# Side-chain swaps in a minibinder against 3-oxoacyl-ACP reductase

The target was a bacterial 3-oxoacyl-ACP reductase, possibly a single domain of it.

Target sequence: MPSWYLAKELAPRGITVNVVAPGAIETDFLGGAVRDNPALNRAVAENTALGRTGVPEDIGPMIAALLSDANRWVTAQRIEVSGGMYL

Starting binder sequence: PLPDLSKMSLRQFAEFLLSRESVSRSEILEDLRRFPIKRRDPIEVIIKVPLDPGTGPPEDGNWTLIVRDGDVVYAIFVEGRRVVRIERLQ

Computed backbone of the complex, before any changes:
């Protein structure tokens, strides 16, 4: 079941559904390669419009904001939270 | 027989998913579709996926389901066909 289909199915019930796709984040993801490999970290930063790798604090607050009532009109979206990675 | 999803809290729903021995992404989303809205308070759903170039099958990847129901928010962490962790965020 694709996410936009779920958003359509649940919209009459007042439920929003979105997909969030984080960019390269300094975590244990990929065995910590972005965090722990300086060459990879630099390569990601140089290919990211905002000029750095991400940290978890770039993602969590964005998700909280998206779940707030202020964003109740946002549904069926795929939102890359990547700092402009690969622009 | 499956429990009555219409009478579960979000915490009980997350615990139900955690208890399942095997569950696909499609099955989790179907259970979520049946999970009741309490009055007109929105349940808001975020499906957090990796920034995937499209080479791997989506149903086999790791993902996180984040659901808000009123003042309660849960993160449900899925690896393959198993919910491996639940976490109350709010």

Every structure and effect was predicted by computer, and none was measured in a laboratory.

## Design 1

The starting binder, the first template, received Arg33Met + Ile47Ala + Glu59Lys + Val73Ile. Arg33 had formed a salt bridge with target Glu9, and Ile47 had rested against target Val19. Val73 had grazed target Leu67, while Glu59 had no lasting contact. Predicted binding was reduced. The variant could not be placed reliably, and no single swap could be blamed.

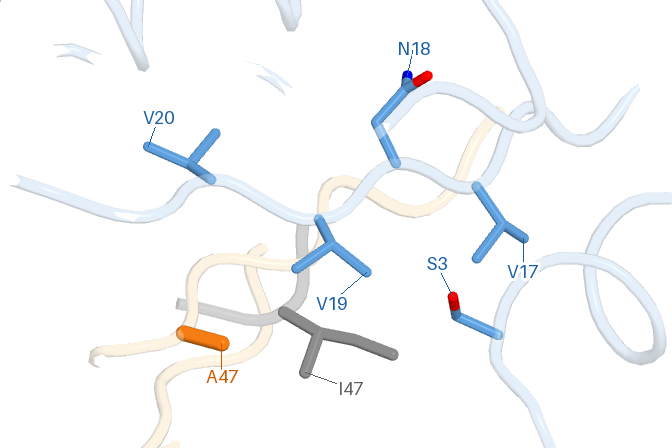
Binder swap Ile47Ala overlaid on the template's pose, with the old side chain gray, the new one orange and target residues, including Val17 to Val20, blue. The close-ups each come from a single predicted structure, whose polar contacts are dashed; the text goes by what most predictions agree on, which may be fewer bonds.

## Design 2

Arg68Tyr replaced an arginine in binder strand 2 that lay against target Leu67, hydrogen-bonded to its backbone and formed a salt bridge with target Asp69. This design was a poorer predicted binder. Its placement was uncertain, but a rigid aromatic ring may have fitted badly at the end of the target helix.

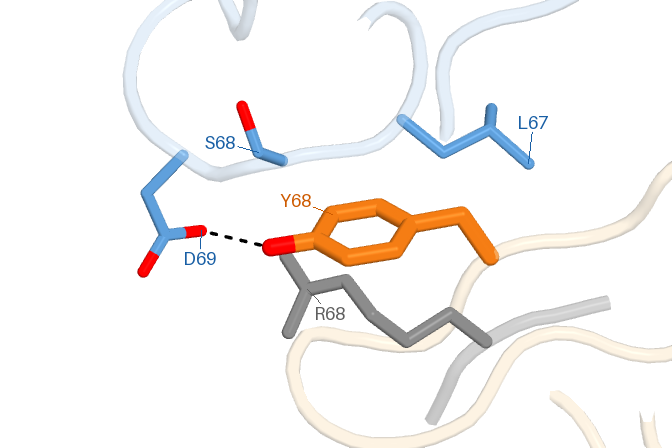
Arg68Tyr beside target Leu67, Ser68 and Asp69.

## Design 3

Glu59Tyr changed a binder loop residue that had no consistent partner on the target. Predicted affinity fell. No dependable binding mode emerged, and the contacts did not explain the loss.

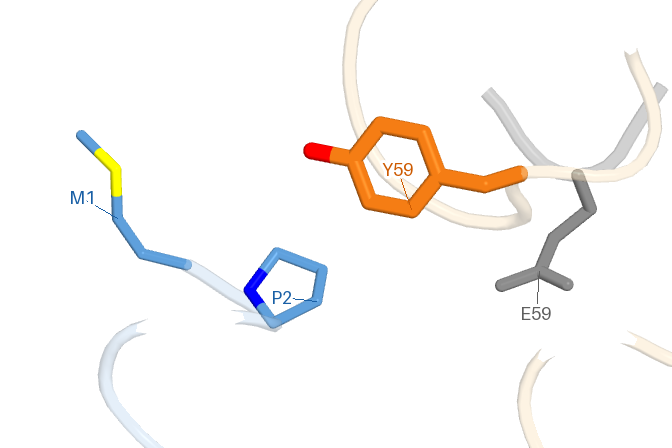
Glu59Tyr with target Met1 and Pro2.

## Design 4

Ile43Ala shortened a side chain in binder strand 1 that leaned on target Ile15. The swap reduced predicted binding. The complex was poorly defined; alanine was probably too small to cover its hydrophobic partner.

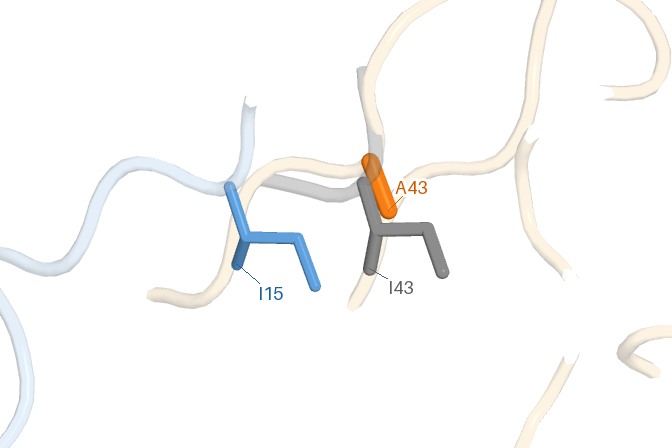
Ile43Ala next to target Ile15.

## Design 5

Arg33Tyr altered binder helix 2, where the arginine had a salt bridge to target Glu9 and a backbone hydrogen bond to target Arg13. The result was a poorer predicted binder. New contacts could not be assigned, but a neutral tyrosine presumably gave up the attraction to the glutamate.

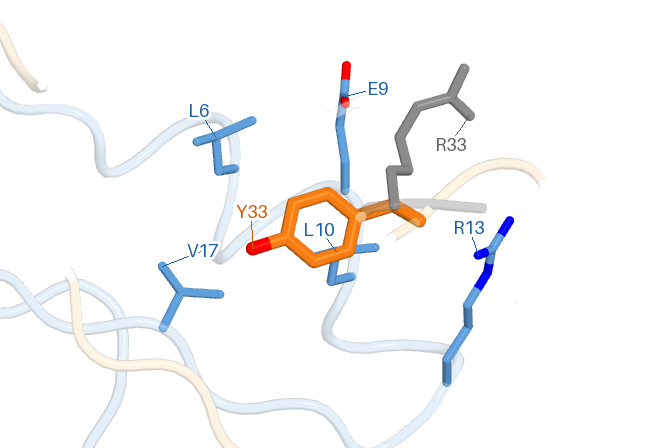
Arg33Tyr among target Leu6, Glu9, Leu10 and Arg13.

## Design 6

Val45Asn placed an amide in binder strand 1. The valine had touched target Val17, with its backbone hydrogen-bonded to those of target Thr16 and Asn18. Predicted binding declined, and no clear pose was found. Asparagine is polar and less suited to β-strands, so it may have disturbed both packing and strand pairing.

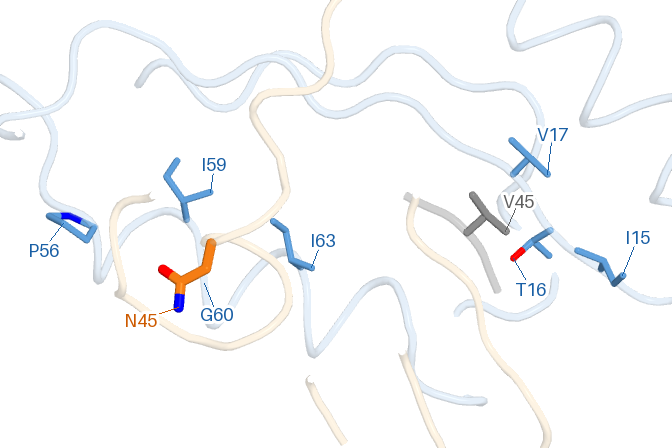
Val45Asn overlaid on the template's pose, near target Ile15, Thr16, Val17 and Ile63.

## Design 7

Arg68Thr put a short, branched side chain where the binder's arginine had reached target Leu67 and Asp69. Predicted affinity dropped. The binder's position was unresolved, though threonine may have been unable to reach the backbone of target Leu67.

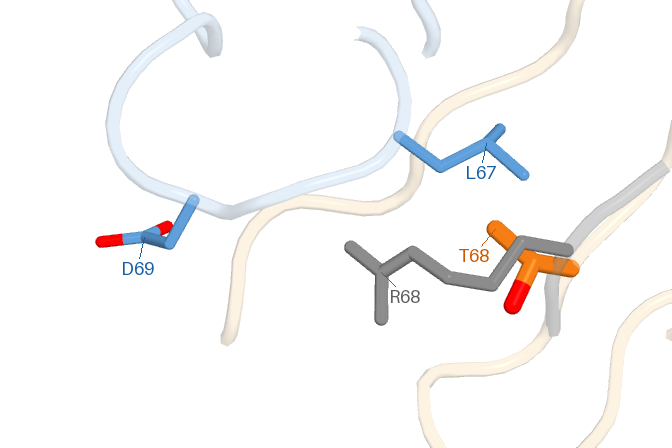
Arg68Thr facing target Leu67 and Asp69.

## Design 8

Val45Ala trimmed the binder valine that met target Val17 within the paired strands. This was a far poorer predicted binder, with no trustworthy pose. Together with Design 6, it suggested that the position needed nonpolar bulk and a preference for strand geometry, both of which valine supplies.

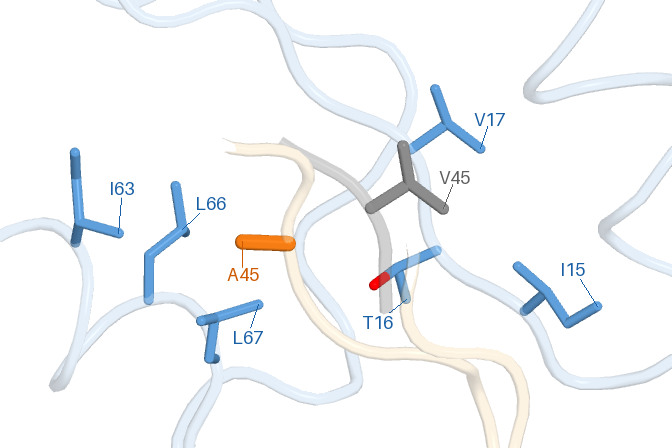
Val45Ala overlaid on the template's pose, with target Ile15 to Val17, Ile63, Leu66 and Leu67.

## Design 9

Val73Leu enlarged a residue in binder strand 3 that only brushed target Leu67. Predicted binding was reduced, and the arrangement of the chains was uncertain. So marginal a contact explained little; leucine might instead have disturbed the binder's own packing.

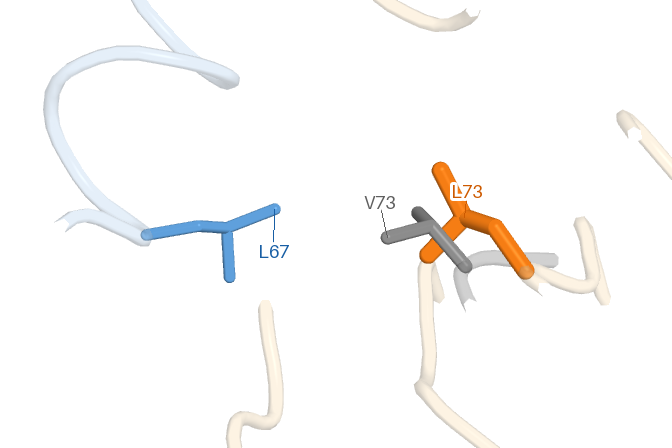
Val73Leu near target Leu67.

## Design 10

Ile43Val removed one carbon from the binder side chain resting on target Ile15. Predicted binding was essentially unchanged, and the starting sequence remained the template. Val43 kept the contact, suggesting that a branched hydrophobic residue sufficed where alanine had not.

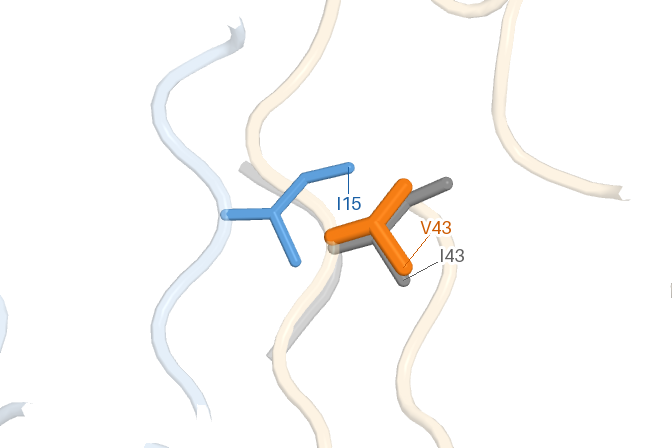
Ile43Val alongside target Ile15.

## Design 11

Leu29Met + Arg33Val + Val45Ile + Arg68Glu replaced binder residues whose side chains had met target Leu6, Glu9, Val17 and Asp69, respectively. Predicted affinity fell, leaving no reliable complex to inspect. Lost attraction to target Glu9 and repulsion between binder Glu68 and target Asp69 were plausible causes, but neither was isolated.

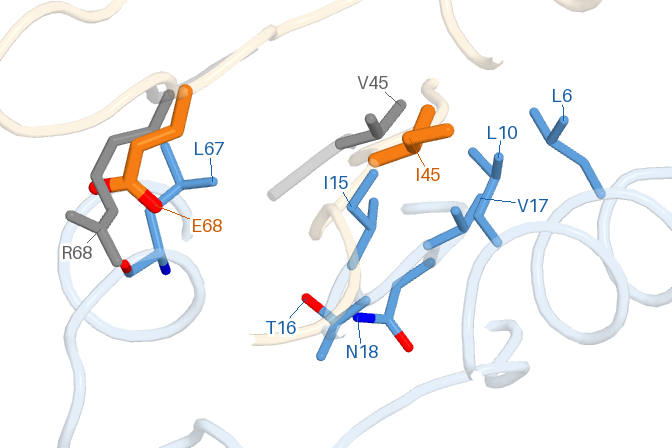
Val45Ile + Arg68Glu overlaid on the template's pose, with target Ile15 to Asn18 and Leu67.

## Design 12

Asp41Gly removed a side chain from the binder loop leading into strand 1, where the aspartate had no persistent target contact. Predicted affinity rose sharply, and this design became the template. Gly41 had no persistent contact either, so direct interactions did not account for the gain. Glycine tolerates unusual backbone angles and may have eased the turn into the strand.

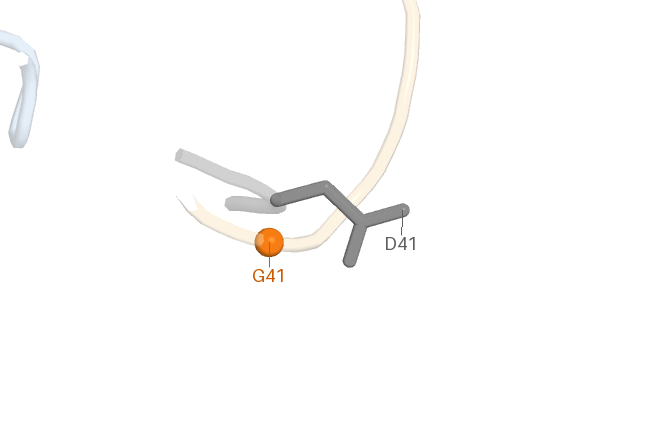
Asp41Gly, with no target residue near enough to be drawn.

## Design 13

On the Gly41 template, Ile47Leu altered a strand 1 residue that touched target Val19 and paired with the backbones of target Asn18 and Val20. Predicted binding was greatly reduced, and no convincing pose remained. Because the two side chains are equal in size, shape was the likely cause: isoleucine branches next to the backbone, which favors strands and changes how it packs.

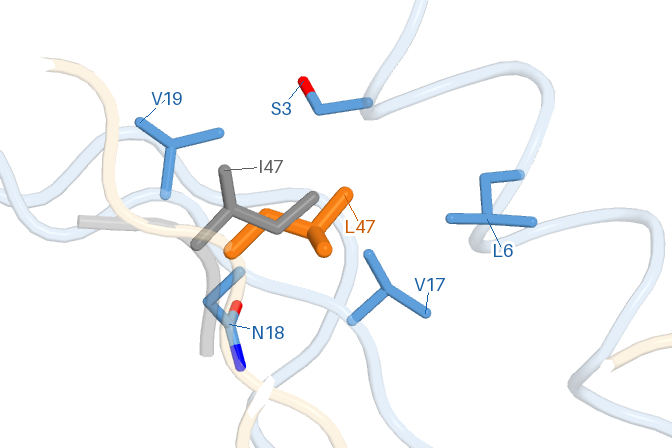
Ile47Leu with target Ser3, Leu6 and Val17 to Val19.

## Design 14

Leu51Pro changed a binder loop residue nestled against target Ala21, Pro22, Gly23, Glu80, Met85 and Tyr86. Predicted affinity stayed about level, and the swap was not kept. Pro51 touched only target Gly23. The leucine's broad contact may have contributed little, or a stiffer loop may have offset its loss.

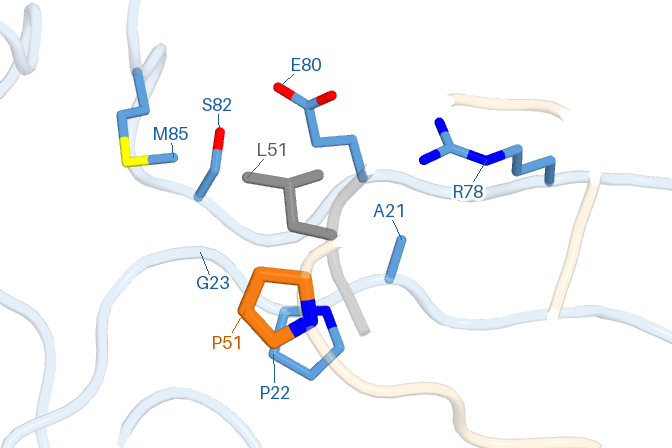
Leu51Pro near target Ala21 to Gly23, Glu80 and Met85.

## Design 15

The next swaps were Leu32Phe + Glu44Phe + Ile47Ala + Lys48His. Leu32, in binder helix 2, had skimmed target Leu6, while the three strand 1 residues had contacted target Leu67, Val19 and Pro22, respectively. A much poorer predicted binder resulted, with its placement unresolved. Ile47Ala was a reasonable suspect given Designs 1 and 13, although it was never tested alone.

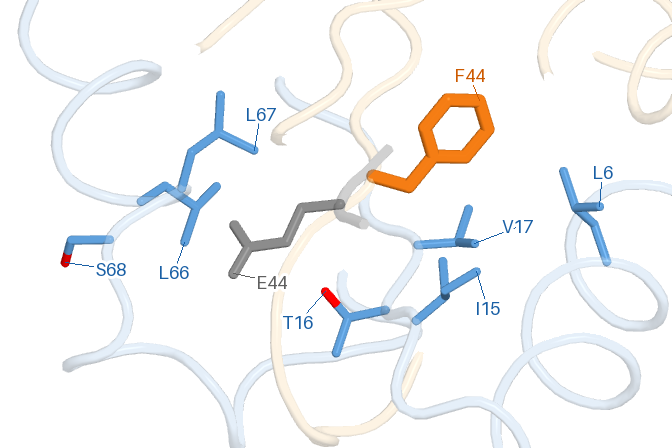
Glu44Phe with target Ile15 to Val17 and Leu66 to Ser68.

## Design 16

Pro53Ala replaced a binder loop proline that lacked a stable target contact. Predicted binding improved, and the swap joined Gly41 in the template. Ala53 itself stayed free of lasting contacts, but binder Leu51 left target Gly23 and gained a backbone hydrogen bond to target Arg78. Binder Thr55 now touched target Pro2 and paired with the backbone of target Ser3. Removing the proline ring probably let the loop settle against the target.

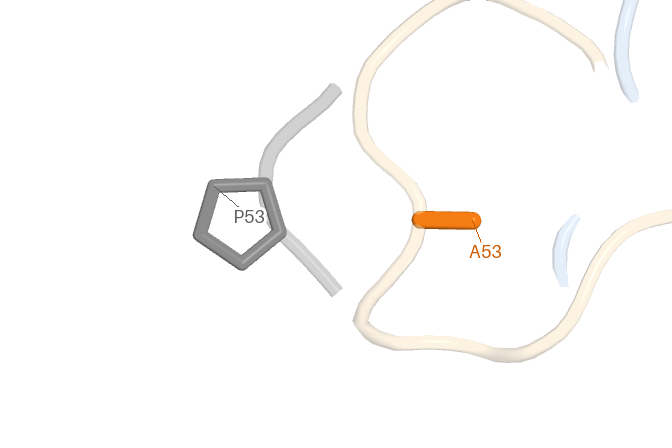
Pro53Ala, with the earlier binder overlaid on the new pose and no target residue within drawing range.

## Design 17

Arg25Ala + Pro36Leu + Lys38Gln + Arg68Asn were made together. In binder helix 2, Arg25 had touched target Met1 and Pro36 had grazed target Arg13. Loop residue Lys38 had no regular partner, and Arg68 had engaged target Leu67 and Asp69. The design was a better predicted binder, and all four swaps were carried forward.

Leu36 lay against target Leu10 and Ile15, and the backbones of binder Ile37, Gln38, Arg39 and Gly41 hydrogen-bonded to target Arg13, replacing the bond from binder Arg33. Asn68 kept the interactions with target Leu67 without the salt bridge, which was thus dispensable in this setting. Ala25 made no lasting contact, and binder Thr55 lost its contact with target Pro2. Leucine may have covered a hydrophobic patch and relaxed the helix end, but no swap could be credited individually.

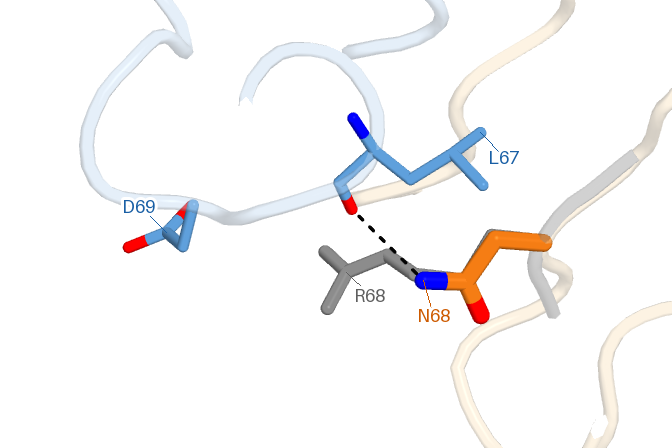
Arg68Asn beside target Leu67 and Asp69.

## Design 18

Ile37Val + Arg40Leu + Ile46Arg + Leu51Ile spanned binder helix 2, strand 1 and the adjoining loops. Ile37 had contacted target Glu9, Leu10 and Arg13, the last of which Arg40 also brushed. Ile46 had sat among target Val20, Ile63, Leu66 and Leu67, and Leu51 had met target Arg78 and Glu80. Predicted affinity fell steeply. No pose was dependable; a charge in the hydrophobic site of Ile46 was a likely cause, though the other swaps may have contributed.

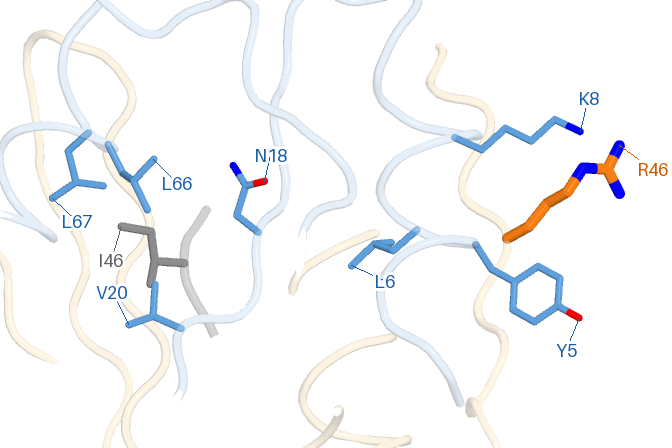
Ile46Arg overlaid on the template's pose, near target Asn18, Val20, Leu66 and Leu67.

## Design 19

Ile46Lys alone changed the binder residue lying against target Val20, Ile63, Leu66 and Leu67. Predicted binding was strongly reduced. Lys46 still touched both leucines and hydrogen-bonded to the backbone of target Leu66, but no longer met target Val20 or Ile63. Binder Ile66 and Asn68 also lost their packing against target Ile63 and Leu67, respectively. The new hydrogen bond apparently could not repay the cost of placing a charge in a nonpolar patch.

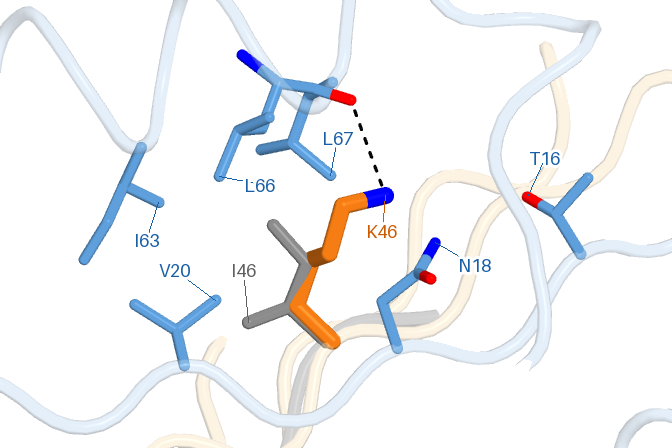
Ile46Lys among target Val20, Ile63, Leu66 and Leu67.

## What the predictions favored

Design 17 was the best overall and a far better predicted binder than the start. It carried Arg25Ala + Pro36Leu + Lys38Gln + Asp41Gly + Pro53Ala + Arg68Asn, and its interface was modelled with confidence.

Final binder sequence: PLPDLSKMSLRQFAEFLLSRESVSASEILEDLRRFLIQRRGPIEVIIKVPLDAGTGPPEDGNWTLIVNDGDVVYAIFVEGRRVVRIERLQ

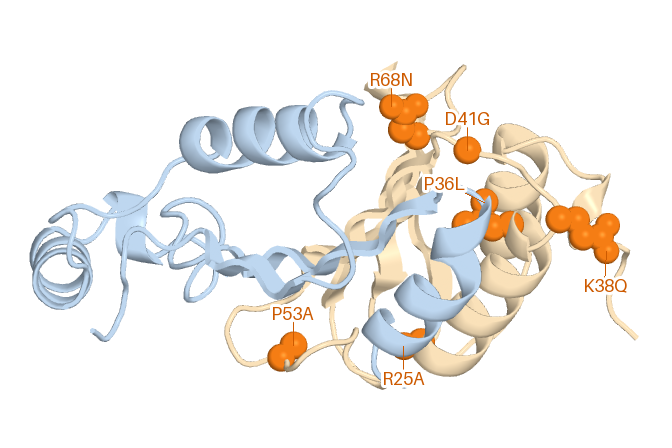
The whole final complex, with the target pale blue, the binder pale orange and side chains differing from the start as orange spheres.

The predictions favored a binder strand paired backbone to backbone with target Gly14 to Val20. Its branched hydrophobic residues, Ile43, Val45, Ile47 and Val49, covered target Ile15, Val17, Val19 and Ala21. Valine also served at position 43. On the strand's other face, binder Ile46, supported by Ile66, met the nonpolar patch around target Ile63 and Leu67. Arginine or asparagine at binder position 68 supplied a hydrogen bond to the backbone of target Leu67.

In binder helix 2, the preferred arrangement set a positive Arg33 against target Glu9 and the hydrophobic Leu36 and Ile37 against target Leu10, with nearby backbone groups holding target Arg13. Binder loops mattered too: Gly41 and Ala53 each improved predicted binding without initially making steady contacts of their own.

The predictions argued against a charged residue at binder position 46, alanine at 43 or 45, asparagine at 45, leucine at 47 or 73, tyrosine at 33, 59 or 68, and threonine at 68.